# Designing a minibinder for a nucleotidyltransferase domain-containing protein from Atribacteria

Target sequence: MVNLYDLVYTKNMKKVDSSIIQDILNQIKQLVSTDDNILLVFLFGSIVNGIFHEESDIDLGVYYKQIPNTIEYFEMKEDYSEKLKREVDIVVLNIADPIIRMQVLKNGLIVKKDTYTYNDFFVRTLNEYDDLKYYRQEIEKNILKGRIYA

Starting binder: MPYVEEVLSKHPGLRRFYEEYGEDPDVEEVLEEAERIAERARETGDPEEAAERLDRLKLKAQNASKSAGLSEEDAFDLFFLLEAVARLPLQ

Co-folded model of the target and the binder:
Amino acid sequence: MVNLYDLVYTKNMKKVDSSIIQDILNQIKQLVSTDDNILLVFLFGSIVNGIFHEESDIDLGVYYKQIPNTIEYFEMKEDYSEKLKREVDIVVLNIADPIIRMQVLKNGLIVKKDTYTYNDFFVRTLNEYDDLKYYRQEIEKNILKGRIYA
Amino acid sequence: MPYVEEVLSKHPGLRRFYEEYGEDPDVEEVLEEAERIAERARETGDPEEAAERLDRLKLKAQNASKSAGLSEEDAFDLFFLLEAVARLPLQ
Repeated sequence: MVNLYDLVYTKNMKKVDSSIIQDILNQIKQLVSTDDNILLVFLFGSIVNGIFHEESDIDLGVYYKQIPNTIEYFEMKEDYSEKLKREVDIVVLNIADPIIRMQVLKNGLIVKKDTYTYNDFFVRTLNEYDDLKYYRQEIEKNILKGRIYA
Repeated sequence: MPYVEEVLSKHPGLRRFYEEYGEDPDVEEVLEEAERIAERARETGDPEEAAERLDRLKLKAQNASKSAGLSEEDAFDLFFLLEAVARLPLQ
């Protein structure tokens, strides 16, 4: 009897050859390298987690020199989707929540990197994350102090 | 591990993670490797080698996170601690 894992794995994974992934990476690199408004690009999601298949979306984290307005954002998304022949989802890293930025930094593959921008992006993300944890710890400590004095 | 200690002094929000998990064998192994990456980077000044070794370390860190039973938040703490340590001599 075929176990459920093997059946689900076979049915849900049309294994994408590593050469196809490399071709997608090369296409993304070429596309973003010619756009001076793009300072950082991370590839993340299914393609870096090993579950990428023929119908998978491409997830990009993009840090811009000038943040696109809503119209410019959707025009870029549509243009990239047409050129890559896949749905492209773009996270605007300039304004993303710290948790999303952390996930992109932790799990993403760098495709384009302006070194000064990357360093600044990493440090600011770490500081914002660290501040959230520090404030949480201080709130917890003050609650305990209040319980002791009360 | 002087680079780890320096990062913790700059980022006290991560100190709780280190106090709780710094002696876990899988966490300690990846922290020690981050320390070695930083030491090598200081000595050689080679940022590309450091980046390559850090990329491989991140894969080990994913396994260490699972083995140590880290929450999602603790896994982020480990990741940030490892990268901050490895990057410290290149700043």

Every structure and every effect on binding described here is computationally predicted rather than measured.

## The binder's fifth helix and N-terminal region

What happens with glutamine in place of the binder's Phe79 and tyrosine in place of its Glu83? The pair is predicted to impair binding relative to the starting design, our initial reference. In that design's fifth helix, Phe79 rests against target Leu105 and Lys106, while Glu83 hydrogen-bonds to target Tyr118 and touches Phe122. The variant cannot be placed reliably, so either the lost ring or the lost carboxylate could be responsible.

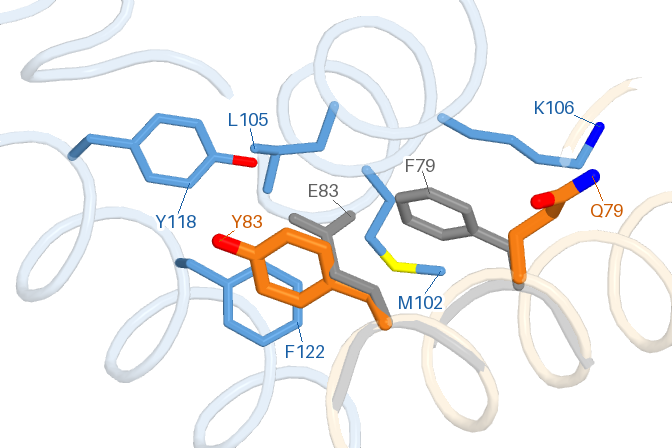
Gln79 and Tyr83 overlaid on the reference pose near target Leu105, Lys106, Tyr118 and Phe122, with old side chains gray, new ones orange and target residues blue. The close-ups each come from a single predicted structure, whose polar contacts are dashed; the text follows the consensus of the predictions, so the two can differ.

How does tyrosine in place of the binder's Gly13 fare? It is predicted to diminish binding. Gly13, early in the second helix, hydrogen-bonds through its backbone to target Asp130. The variant's position is uncertain, but a bulky ring may obstruct that close approach.

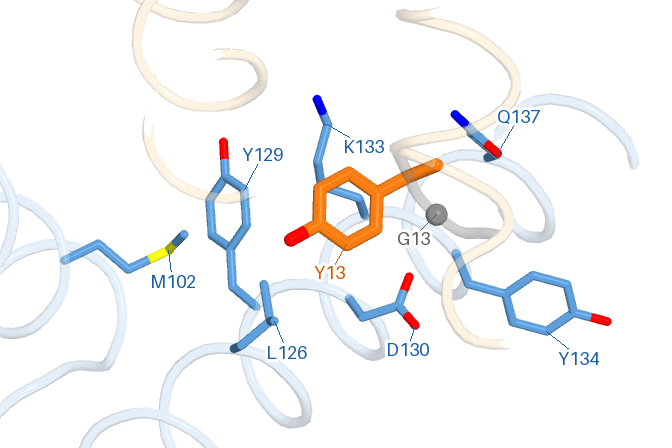
Tyrosine in place of binder Gly13, near target Asp130, Lys133 and Tyr134.

What about histidine in place of the binder's Arg16, with tyrosine in place of its Phe80? Together they are predicted to impair binding. Arg16 lies against target Gln137, and Phe80 sits among target Met102, Phe122, Leu126 and Tyr129. A hydroxyl may suit that oily patch poorly, though no dependable complex emerges to separate the two effects.

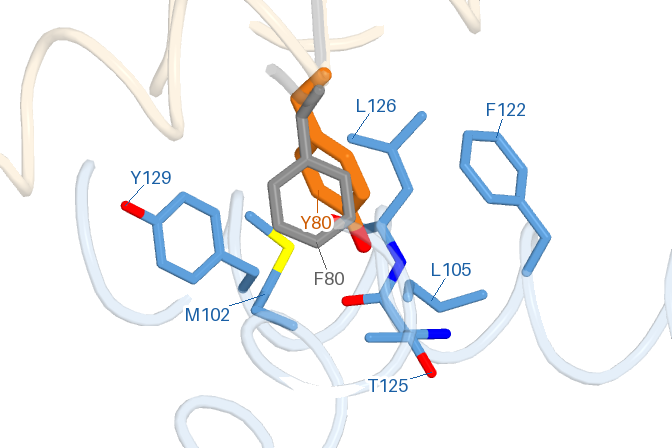
Tyrosine in place of binder Phe80, among target Met102, Phe122, Leu126 and Tyr129.

What follows from glutamate in place of the binder's Leu14 and tryptophan in place of its Phe79? This variant is predicted to diminish binding, and its placement is unresolved. Leu14's backbone bonds to target Asp130, which could repel a nearby glutamate. Alternatively, tryptophan may be too large to fit beside target Leu105 and Lys106.

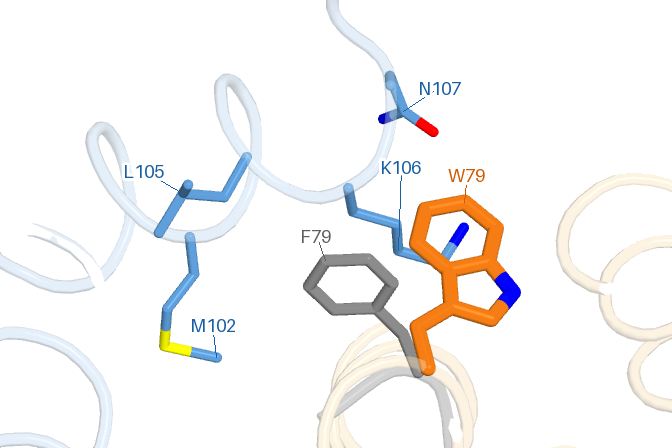
Tryptophan in place of binder Phe79, overlaid on the reference pose beside target Leu105 and Lys106.

Does asparagine in place of the binder's Lys10 matter? It is predicted to impair binding. Lys10, in the first helix, only grazes target Asp130, and the variant has no trustworthy docking arrangement. So faint a contact explains little.

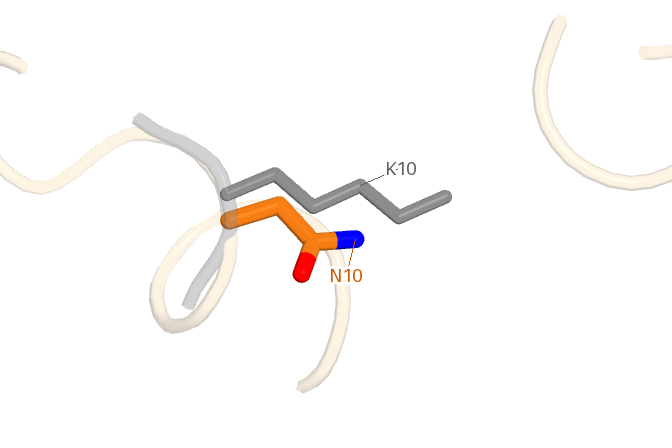
Asparagine in place of binder Lys10, overlaid on the reference pose, with no target residue near enough to show.

## The fourth helix and the flanks of the site

What does lysine in place of the binder's Gln62 do? It is predicted to boost binding, and this variant becomes the reference. Gln62, in the fourth helix, has no lasting contact with the target, while lysine just brushes target Asn107. That hardly accounts for the gain.

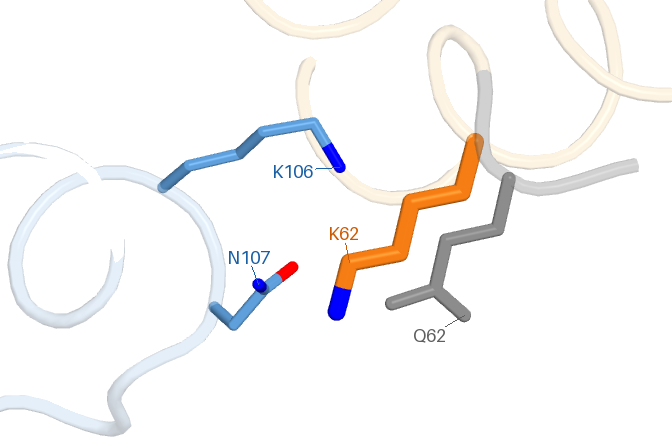
Lysine in place of binder Gln62, near target Lys106 and Asn107.

How does the binder respond to tryptophan in place of Phe79, glutamine in place of Arg87 and asparagine in place of Gln91? The combination is predicted to impair binding severely. Besides Phe79's contacts, it puts at risk those of Arg87, which leans on target Tyr118 and hydrogen-bonds to Asn119. The terminal Gln91 only skims target Val123. With no credible complex, the cause stays open.

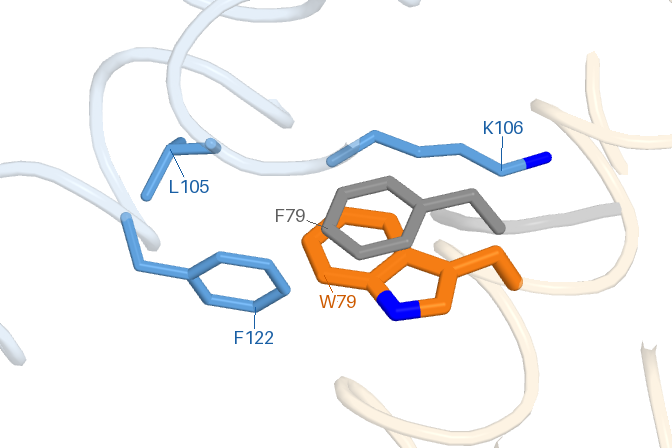
Tryptophan in place of binder Phe79, near target Leu105, Lys106 and Phe122.

What comes of tyrosine in place of the binder's His11 and glutamine in place of its Phe79? They are predicted to diminish binding sharply, leaving the binder's position uncertain. His11, in a loop, touches target Leu126 and Asp130. The recurrence of Phe79 in impaired variants suggests that its ring matters, although it has not been changed alone.

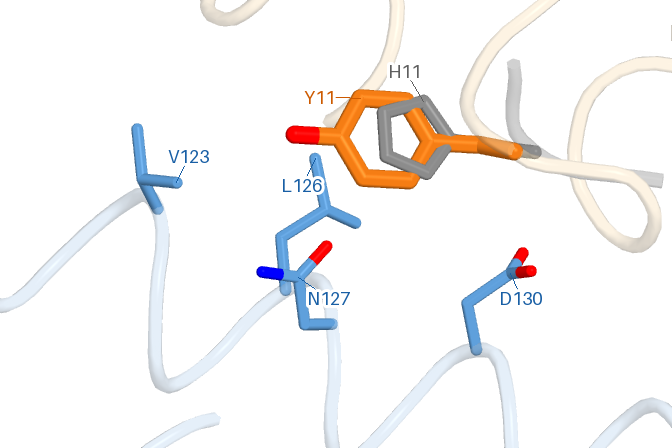
Tyrosine in place of binder His11, beside target Leu126, Asn127 and Asp130.

What about arginine in place of the binder's Lys10? Despite keeping the charge, it is predicted to impair binding. Arginine grazes target Asp130 just as lysine does, while binder Asp77 loses its side-chain packing against target Lys133. Charge alone apparently cannot explain the preference for lysine.

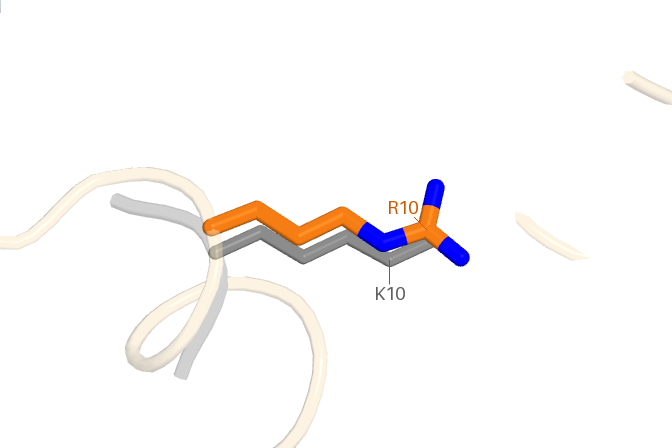
Arginine in place of binder Lys10, with no target residue near enough to show.

## The hydrophobic patch and its surroundings

What happens when the binder carries tyrosine in place of His11, serine in place of Ala51 and leucine in place of Phe80? The trio is predicted to improve binding and becomes the reference. Tyr11 keeps histidine's contacts and adds target Asn127. Ser51 turns a glancing contact with target Lys113 into a hydrogen bond. Leu80 holds target Phe122, Leu126 and Tyr129 but gives up Met102 and Leu105. No single substitution can claim the gain, but Tyr11's presence here casts further suspicion on Gln79 in their earlier pairing.

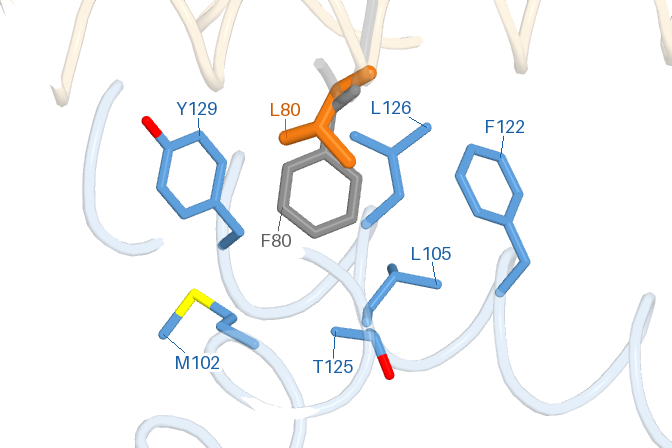
Leucine in place of binder Phe80, facing target Phe122, Leu126 and Tyr129.

And methionine in place of the binder's Leu80, with valine in place of its Leu82? These are predicted to boost binding, and both pass into the reference. Met80 regains target Met102, plausibly because its flexible, nonpolar chain reaches farther. Position 82 makes no persistent target contact either way. Elsewhere, binder Lys58 gains hydrogen bonds to the backbone of target Leu105 and Gly108, while binder Glu83 loses its bond to Tyr118. The benefit may therefore extend beyond Met80.

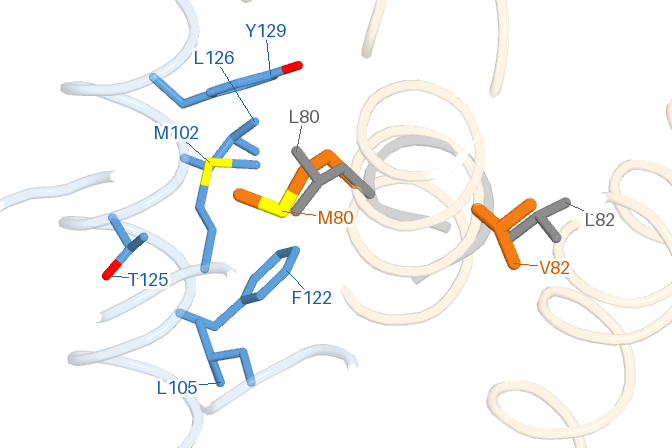
Methionine in place of binder Leu80 and valine in place of Leu82, with target Met102, Phe122, Leu126 and Tyr129.

How do leucine in place of the binder's Phe79 and phenylalanine in place of its Glu83 fare? They are predicted to impair binding greatly, and the variant cannot be reliably positioned. Leucine may cover target Leu105 and Lys106 less well than a flat ring, or a ring at 83 may crowd target Phe122. Being hydrophobic does not seem sufficient.

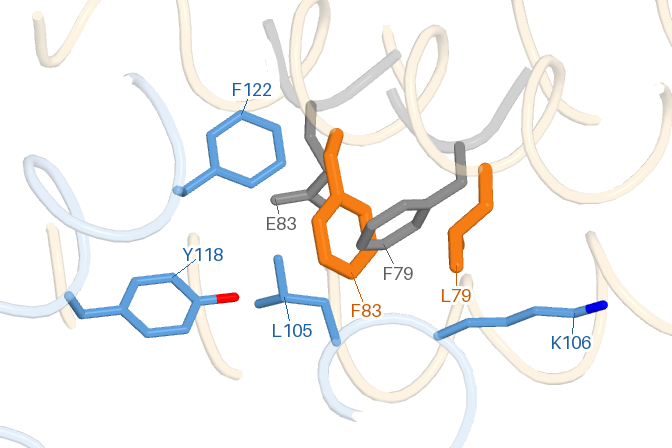
Leucine in place of binder Phe79 and phenylalanine in place of Glu83, near target Leu105, Lys106, Tyr118 and Phe122.

## Outlying positions and the polar rim

What is the effect of aspartate in place of the binder's Glu23 and leucine in place of its Val30? Predicted binding is essentially unchanged, so the reference stays. Neither the loop position nor the third-helix position engages the target, before or after. Contacts shift elsewhere, with gains at target Tyr118 perhaps offsetting losses at Tyr134 and Gln137.

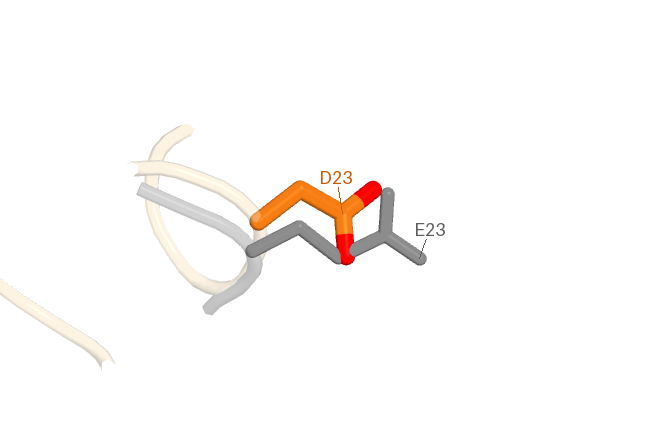
Aspartate in place of binder Glu23, with no target residue near enough to show.

What about leucine in place of the binder's Asp55? Predicted binding holds steady, and the substitution is not kept. Asp55's salt bridge to target Lys113 disappears, as does binder Ser51's hydrogen bond to it. These links seem to contribute little, perhaps because water competes for them.

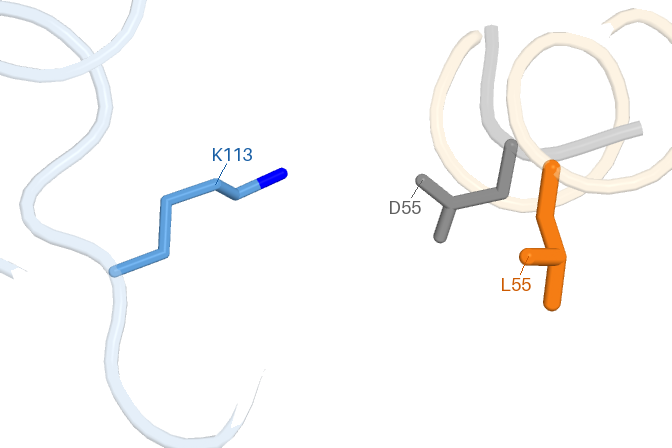
Leucine in place of binder Asp55, near target Lys113.

What follows from glycine in place of the binder's Pro12 and glutamate in place of its Gly13? The pair is predicted to diminish binding drastically. Position 12 loses its contact with target Tyr134. Glu13 hydrogen-bonds to target Gln137 but presses against Asp130, and the backbone bonds from binder positions 13 and 14 to that aspartate vanish. Binder Arg16 also loses its salt bridge to target Glu140. Charge repulsion and a looser start to the helix could both contribute.

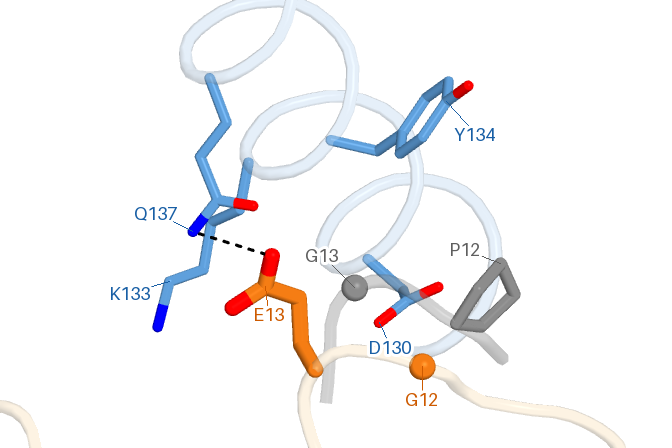
Glycine in place of binder Pro12 and glutamate in place of Gly13, beside target Asp130, Lys133, Tyr134 and Gln137.

How does the binder fare with lysine in place of Tyr11 and isoleucine in place of Arg87? Predicted binding stays about level, and neither is adopted. Lys11 still touches target Leu126 and Asp130 and hydrogen-bonds to Asn127. Ile87 keeps contact with target Phe122 but loses Tyr118 and the hydrogen bond to Asn119. Both positions seem adaptable, unless opposing effects cancel.

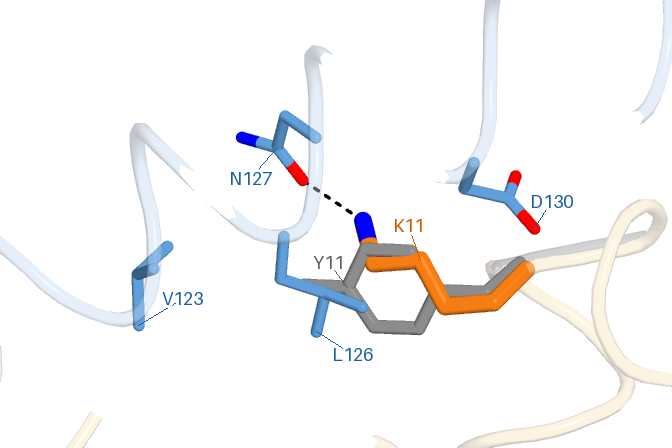
Lysine in place of binder Tyr11, near target Leu126, Asn127 and Asp130.

What about arginine in place of the binder's Met80 and lysine in place of its Arg87? This variant is predicted to impair binding severely and yields no dependable complex. Since position 87 appears to accept even isoleucine, the likelier cause is a charge forced among target Met102, Phe122, Leu126 and Tyr129.

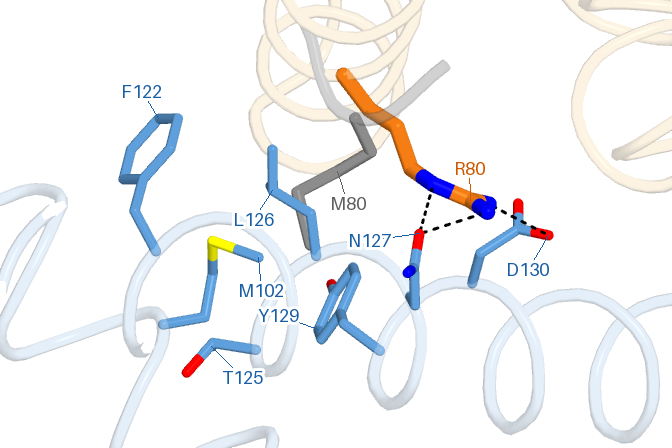
Arginine in place of binder Met80, among target Met102, Phe122, Leu126 and Tyr129.

What happens when the binder has phenylalanine in place of Tyr3, glutamate in place of Asp24 and leucine in place of Asp55? Predicted binding hardly changes, and the reference stands. Positions 3 and 24 remain clear of the target, and the salt bridge to target Lys113 again appears dispensable.

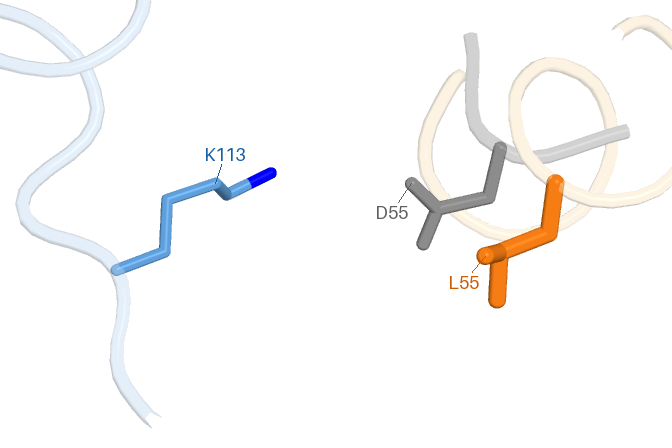
Leucine in place of binder Asp55, beside target Lys113.

## The whole interface

The best design carries Tyr11, Ser51, Lys62, Met80 and Val82. Together these substitutions are predicted to improve binding greatly over the start, with a confidently modelled interface.

Final binder: MPYVEEVLSKYPGLRRFYEEYGEDPDVEEVLEEAERIAERARETGDPEEASERLDRLKLKAKNASKSAGLSEEDAFDLFMLVEAVARLPLQ

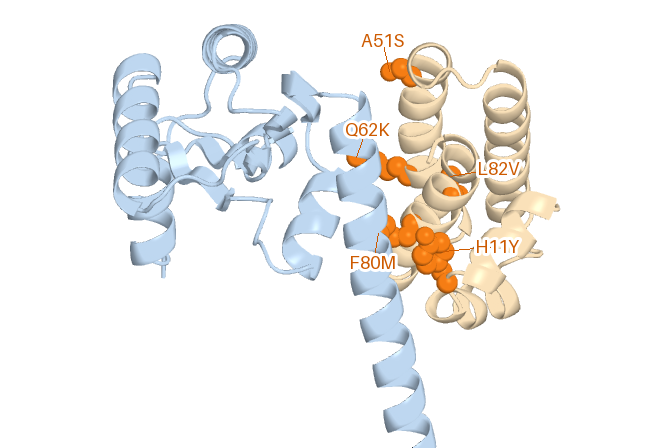
The final complex, with the target pale blue, the binder pale orange and side chains that differ from the start as orange spheres.

The predictions favor a nonpolar side chain at binder position 80, with methionine in the best design, against target Met102, Phe122, Leu126 and Tyr129. Beside it, they favor keeping Phe79 against target Leu105 and Lys106, though the evidence comes from combined substitutions. They also favor Pro12 and a small Gly13, which appear to let the binder's backbone reach target Asp130, and lysine at binder positions 10 and 62, for reasons that remain unclear.

The best model also uses binder Phe76 against target Met102, binder Glu73 and Asp77 against target Lys133, and binder Lys58 against the target backbone, but none is tested directly. Binder positions 11, 55 and 87 look more forgiving. The predictions argue against charged or polar groups at binder position 80, bulk at 13, acids near target Asp130 and, more tentatively, aromatic rings at binder position 83.